Interviewer: A phenylalanine on a strand of ribosome maturation factor RimM, from Bacillota, sits at the centre of this site, ringed by nanobody side chains.

The target is: MEKRIKVGKITSTHGVKGEVKVYPLTDFPARFNKGNKVYLGEEQLTIERSRPQKNLFILKFAGFDNINDILKFKDKYLEIDKEQLVPLEEGEYYIFDIIDCEVYDDSDNLIGVVTSVFSTGSNDVYVVKGENKEYLIPAIESVISSVDIESKKITITPIAGLLE

The starting nanobody is: DVQLVESGGGLVQPGGSLRLSCAASGRTSSIHIQGWFRQAPGKEREFIGAILVSSHFVYYALSEKGRFTISRDNSKNTLYLQMNSLRPEDTAVYYCAAISKRPRYYRTFDYWGQGTLVTVSS

Backbone model:
Amino acid sequence: MEKRIKVGKITSTHGVKGEVKVYPLTDFPARFNKGNKVYLGEEQLTIERSRPQKNLFILKFAGFDNINDILKFKDKYLEIDKEQLVPLEEGEYYIFDIIDCEVYDDSDNLIGVVTSVFSTGSNDVYVVKGENKEYLIPAIESVISSVDIESKKITITPIAGLLE
Amino acid sequence: DVQLVESGGGLVQPGGSLRLSCAASGRTSSIHIQGWFRQAPGKEREFIGAILVSSHFVYYALSEKGRFTISRDNSKNTLYLQMNSLRPEDTAVYYCAAISKRPRYYRTFDYWGQGTLVTVSS
Repeated sequence: MEKRIKVGKITSTHGVKGEVKVYPLTDFPARFNKGNKVYLGEEQLTIERSRPQKNLFILKFAGFDNINDILKFKDKYLEIDKEQLVPLEEGEYYIFDIIDCEVYDDSDNLIGVVTSVFSTGSNDVYVVKGENKEYLIPAIESVISSVDIESKKITITPIAGLLE
Repeated sequence: DVQLVESGGGLVQPGGSLRLSCAASGRTSSIHIQGWFRQAPGKEREFIGAILVSSHFVYYALSEKGRFTISRDNSKNTLYLQMNSLRPEDTAVYYCAAISKRPRYYRTFDYWGQGTLVTVSS
């Protein structure tokens, strides 16, 4: 049913030459590199220029050279097809596969369920909601013992202070 | 909208200590996670650690070697960074940042302070 994945939200225009400010919804910043294609509704657009600005990207789409051409895009979502997903390296996972995984310690005790993920810039951190407490679990090799996407199960090796 | 203001930076000798504060104002009930970052001149911004506002659970960056402690006073909406045994390489602008509560699976820090300068030199 859903073939599209939201990767950004257009928040405003930037300047008068067709640039827009985009809030990223993706964990893959190269998504917005020059030459990449994204959807806006049913229309496929090609990114002509891209630069980061704080927590946003400033994008320019090919063929949209004037502020009047892009005013209608405000508050709309940029999407990609699932076929546009970047192939994963060993040990990498898509966020939508990690969400709702049950997290267990190395003694098979349930810690909680992954509800969201955030980036530190260096590694991802899983937000894990247990019965009475939330945890921040770094998605790094020394902590993540195994990930089974099909069974939605993650096993961790608790290091000192990790769960306290 | 959330506003973050850091304070407590300054000049300190090697081996010294500083405590940084980050006062949050505005829609503070929307804050889910707060964190500390720093940026030395000519370097990329570096993550130090983050705290869950709800449980006070703290995650420290892997490079952190136990010299820094993050805490939060929820009644004052103030985040703290206690820095001990400071070294010249800790010289940087230190930033407070926050992640808001949103119905979104992947998140980045949405709100940032202006930074406070810490200089460690003899």

Designer: None of these binders has been made or tested, and both structures and binding effects are predictions. Numbering runs sequentially along each chain, following no antibody scheme. Each design is compared with the parent, the best one so far.

Interviewer: Is Y105W, in CDR3, a gain, a loss or neutral for binding?

Designer: Neutral, as predicted, so the parent stays. Tryptophan still touches target I99 and adds K6 and F96, but loses a backbone hydrogen bond to target V117. Those changes may cancel.

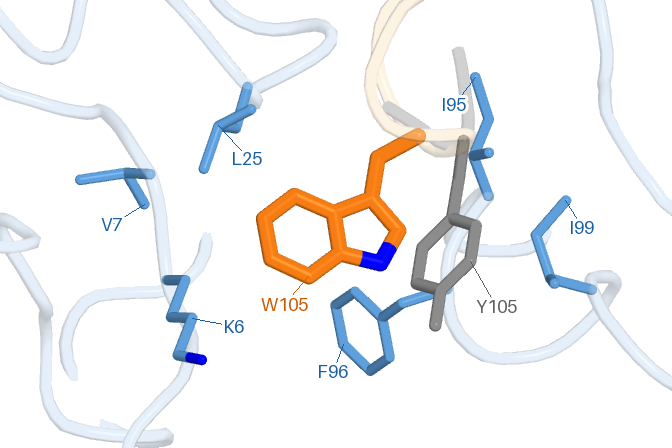
Y105W near target K6, F96 and I99, with the old side chain overlaid in gray, the new one orange and target residues blue. These views use one predicted model apiece and draw its polar contacts as dashes; the text counts only contacts that most of the models share.

Interviewer: How does L52V, in CDR2, alter recognition of the target?

Designer: Predicted recognition improves, making this the parent. Valine keeps target E134 and L136 but leaves Y135, and binder S54 loses its hydrogen bond to E134. Lost contacts don't explain a gain, though the shorter side chain may fit more easily.

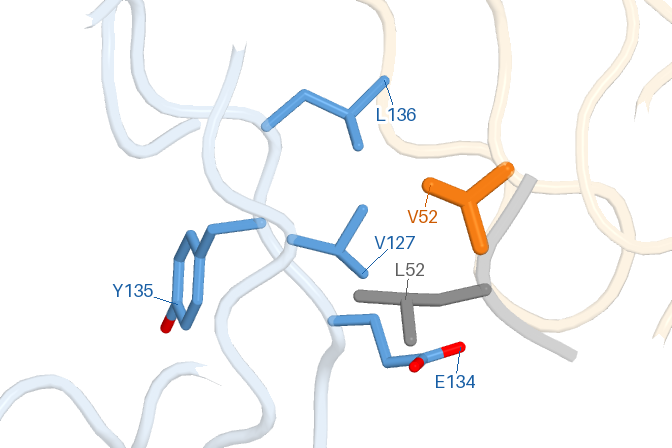
L52V beside target E134, Y135 and L136.

Interviewer: How does R107L, in CDR3, change affinity?

Designer: It is predicted to raise it, so the swap carries forward. A hydrogen bond to target S116 gives way to packing, while the backbone bond to V117 survives. Leucine may cover this strand without the cost of confining a flexible, charged arginine.

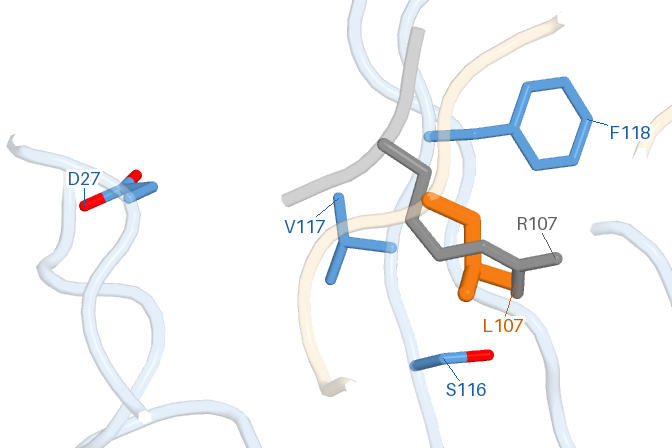
R107L beside target S116, V117 and F118.

Interviewer: Does S55N, in CDR2, favour binding or disfavour it?

Designer: Neither, the prediction suggests, so serine stays. Both small polar residues rest against target K133 and hydrogen-bond to the backbone of E134.

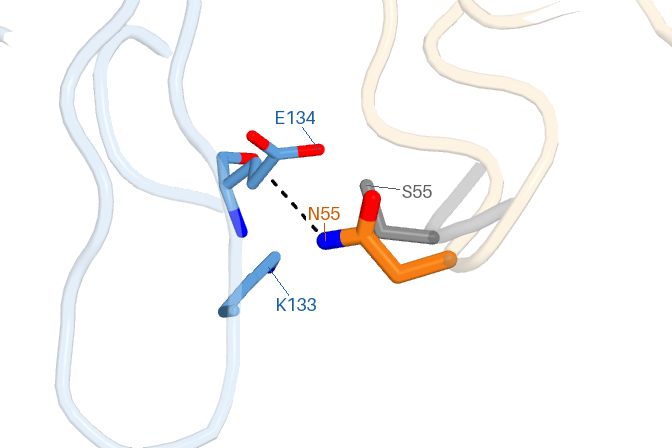
S55N beside target K133 and E134.

Interviewer: Would you keep F57W, also in CDR2, or drop it?

Designer: Drop it; predicted binding suffers. Tryptophan retains target K133, Y135, L136 and the L162 to E164 tail, but loses E134. The larger ring may sit less comfortably between strand and tail.

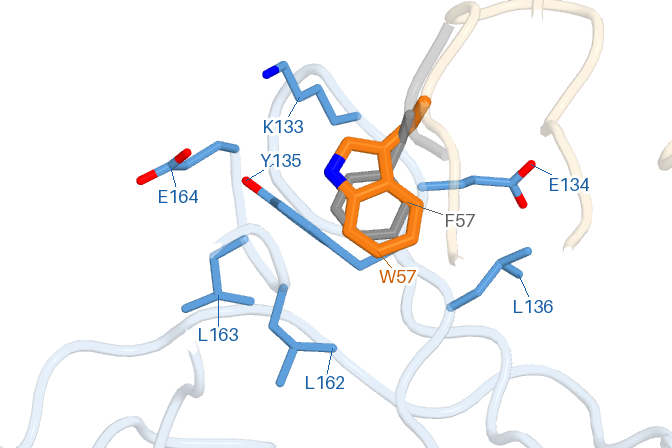
F57W among target K133 to L136 and L162 to E164.

Interviewer: How would you label Y105L: gain, loss or neutral?

Designer: A predicted loss, so tyrosine remains. Leucine keeps both the contact with target I99 and the backbone bond to V117, leaving no obvious cause. Since tryptophan is tolerated, a broad aromatic face may matter here.

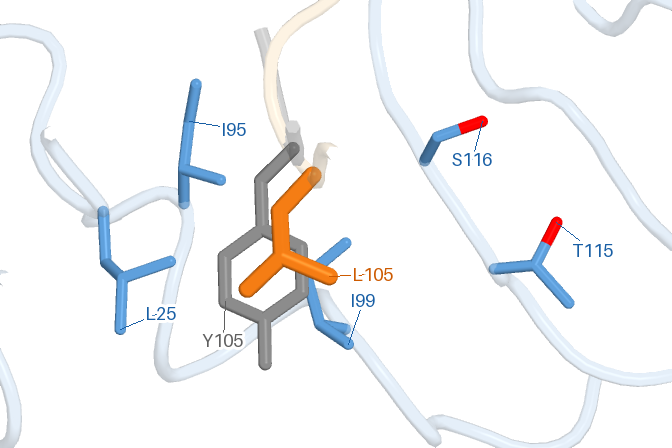
Y105L near target L25, I95 and I99.

Interviewer: What does P103S, in CDR3, do to recognition?

Designer: Modelled recognition is unchanged, and so is the parent. Proline lies against target Y23, whereas serine hydrogen-bonds to it, and binder Y106 loses touch with target F118. The trade seems even.

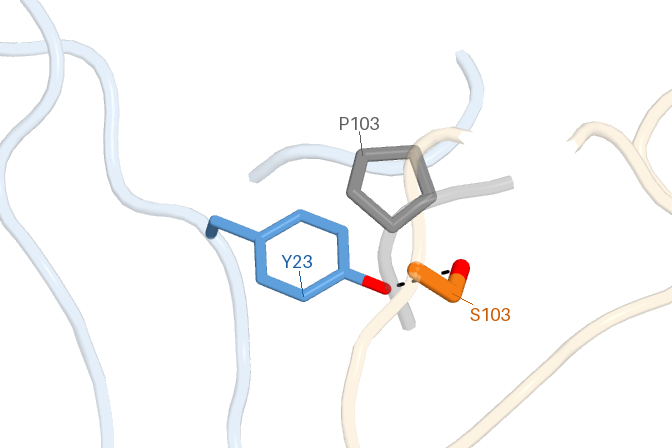
P103S beside target Y23.

Interviewer: How does the neighbouring swap R104F affect affinity?

Designer: It is expected to leave it unchanged, so arginine stays. Phenylalanine keeps target Y23 and adds K9 and L25, while binder Y106 exchanges target V117 and F118 for T26. That rearrangement may offset the added packing.

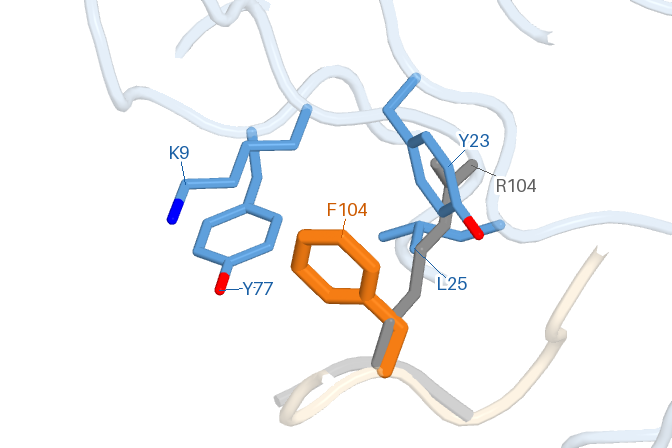
R104F, old and new overlaid, near target K9, Y23 and L25.

Interviewer: On the current parent, does Y105W favour binding or disfavour it?

Designer: Again neither, by prediction, and it isn't adopted. This time tryptophan keeps the bond to target V117 and reaches L25, I95 and F96 as well as I99, while binder Y106 leaves target F118. Broader contact need not mean a better design.

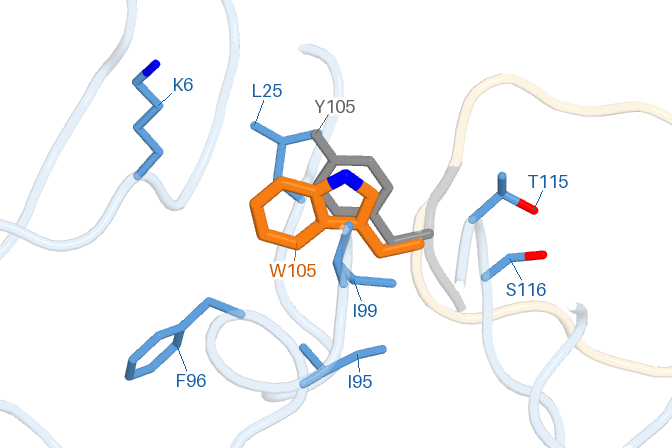
Y105W among target L25, I95, F96 and I99.

Interviewer: Would you keep R104Q or drop it?

Designer: Either way; computed binding doesn't shift, so the parent stands. Glutamine still meets target Y23 and adds a hydrogen bond to the backbone of N55. The positive charge appears dispensable.

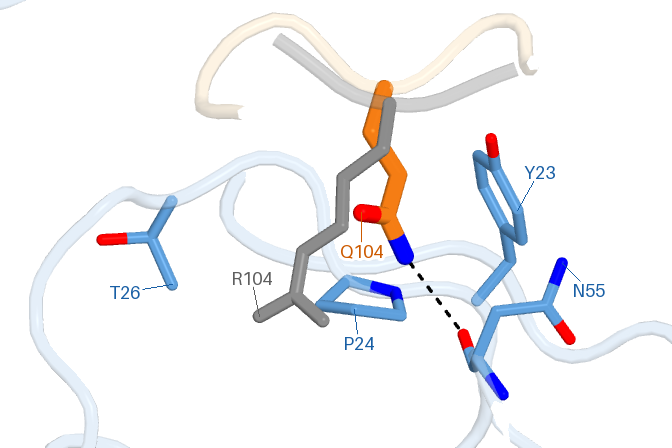
R104Q near target Y23 and N55.

Interviewer: Is I99E, in the binder's CDR3, a gain, a loss or neutral?

Designer: A large predicted loss, so it is rejected. Isoleucine presses against target F118, whereas glutamate finds no lasting partner, and binder Y106 also loses that ring. A carboxylate is costly to strip of water and probably suits this nonpolar surface poorly.

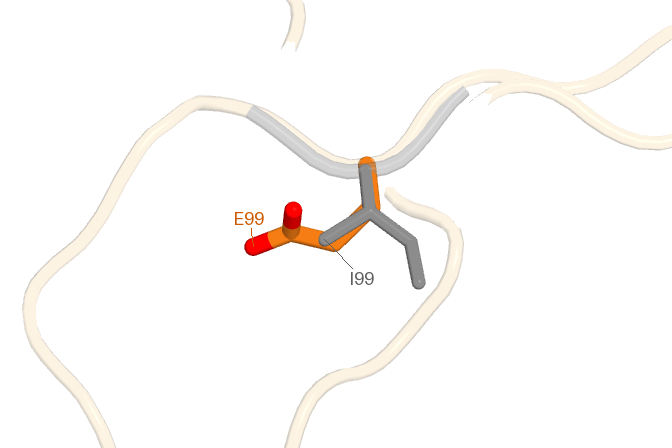
Binder I99E, old and new overlaid, with no target residue close enough to draw.

Interviewer: How do P103S and R104E together alter recognition?

Designer: Predicted recognition is about the same, and neither is retained. Position 103 loses target Y23, while E104 keeps it, adds L25 and bonds through its backbone to S116. Binder K101 and Y106 also reach Y23, with Y106 trading target V117 and F118 for L25. This stretch seems able to settle in several comparable ways.

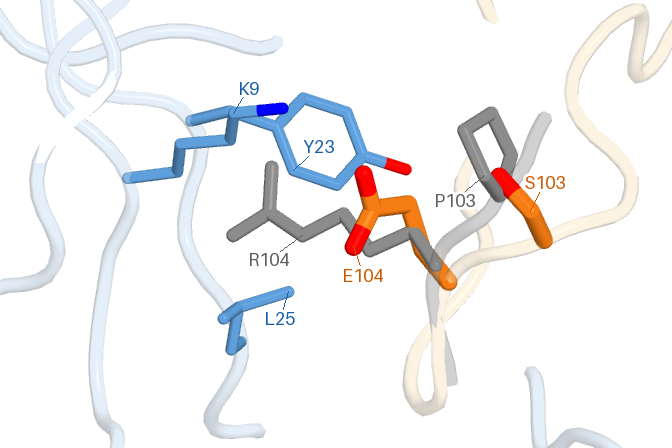
P103S and R104E, old and new overlaid, near target K9, Y23 and L25.

Interviewer: How does S55R combined with L107Y change affinity?

Designer: It is predicted to lower it sharply, so both are discarded. In the parent, S55 bonds to the backbone of target E134 and L107 to that of V117. The variant's placement is too uncertain to describe new contacts. Larger side chains might crowd those close approaches, but neither swap can be blamed alone.

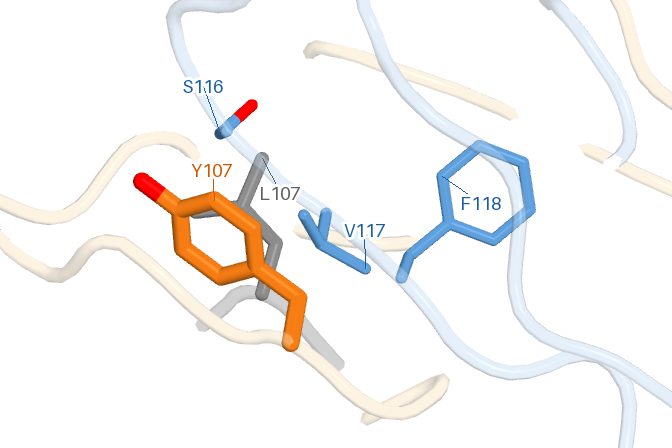
L107Y near target S116, V117 and F118.

Interviewer: Does Y59L in CDR2, with R102T in CDR3, favour binding or disfavour it?

Designer: The pair favours it in the prediction and becomes the parent. Leucine covers the same target V125, L136 and P138 as tyrosine. R102 only grazes target N55, and threonine makes no persistent contact. Leucine may suit that nonpolar patch better, but the two effects can't be separated.

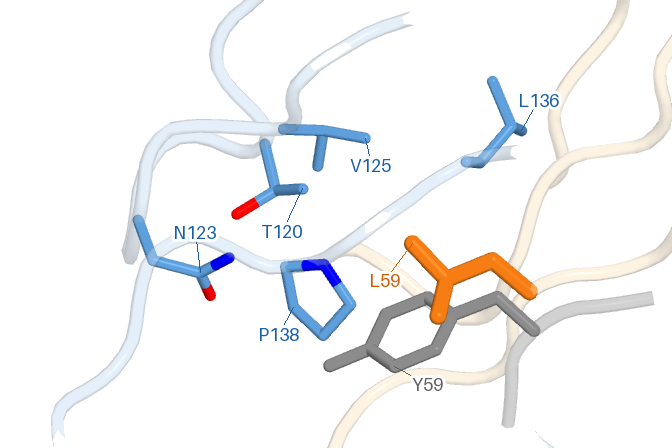
Y59L beside target V125, L136 and P138.

Interviewer: Would you keep or drop H32Y, in CDR1, paired with P103D?

Designer: Either way; expected binding holds level, and the parent stays. Tyrosine, like histidine, touches and hydrogen-bonds to target E134. Aspartate gives up proline's contact with target Y23, but binder R104 gains a hydrogen bond there, perhaps compensating.

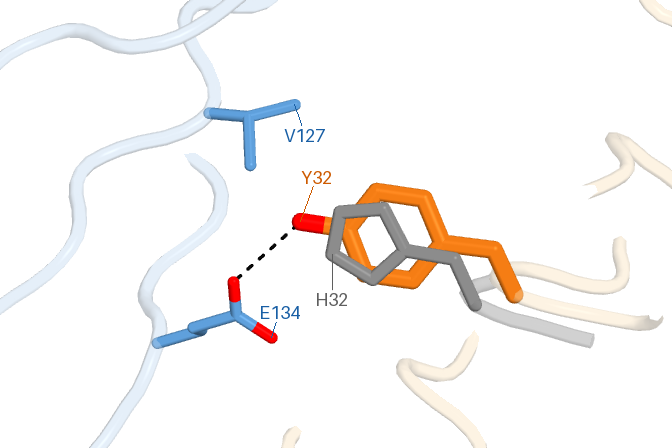
H32Y beside target V127 and E134.

Interviewer: On this parent, is binder I99E a gain, a loss or neutral?

Designer: A predicted loss, so isoleucine stays. Contact with target F118 disappears again, and a new bond from the backbone of binder Y106 to target Y23 apparently can't make up for it.

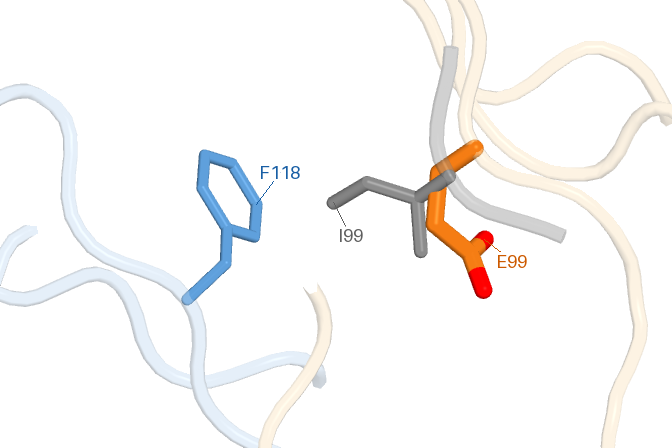
Binder I99E near target F118.

Interviewer: How does P103I alter recognition?

Designer: Computed recognition is unchanged, so proline remains. Isoleucine leaves target Y23 and merely brushes K9, suggesting that proline's contact contributes little.

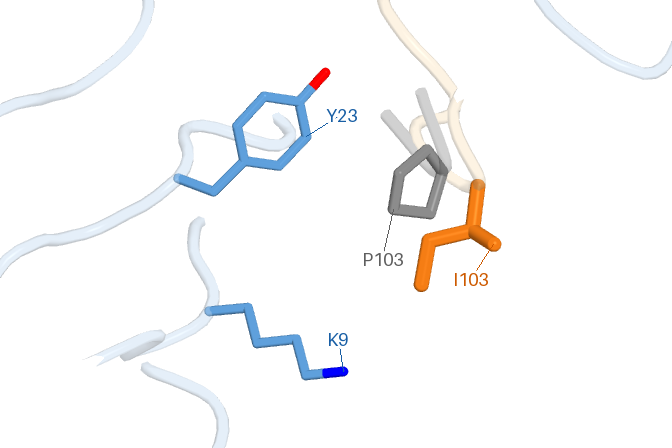
P103I near target K9 and Y23.

Interviewer: Which design comes out best overall?

Designer: The one carrying L52V, Y59L, R102T and R107L. It is predicted to bind far better than the start, with a confidently modelled interface.

Its sequence is: DVQLVESGGGLVQPGGSLRLSCAASGRTSSIHIQGWFRQAPGKEREFIGAIVVSSHFVLYALSEKGRFTISRDNSKNTLYLQMNSLRPEDTAVYYCAAISKTPRYYLTFDYWGQGTLVTVSS

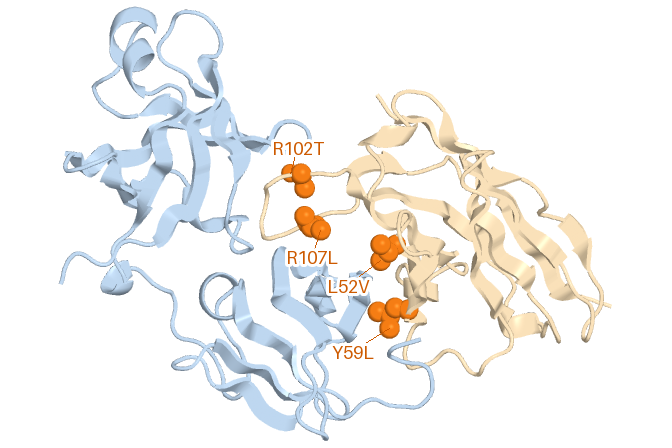
The final complex, with the target pale blue, the binder pale orange and the side chains that differ from the start as orange spheres.

Interviewer: So what does this target want from a binder?

Designer: The predictions favour nonpolar cover around target F118, supplied by binder I33, I99, Y106 and F109. Alongside, binder positions 105 and 107 bond to the backbone of target V117, with an aromatic preferred at 105 and leucine over arginine at 107.

Around target L136, they favour moderately sized hydrophobic residues in CDR2: V52, F57 and L59, the last supported only together with T102. Binder H32 and S55 add hydrogen bonds to target E134, while binder positions 103 and 104 tolerate varied chemistry.

On the binder, the predictions argue against glutamate at 99, tryptophan at 57, leucine at 105, and the bulky pairing of arginine at 55 with tyrosine at 107.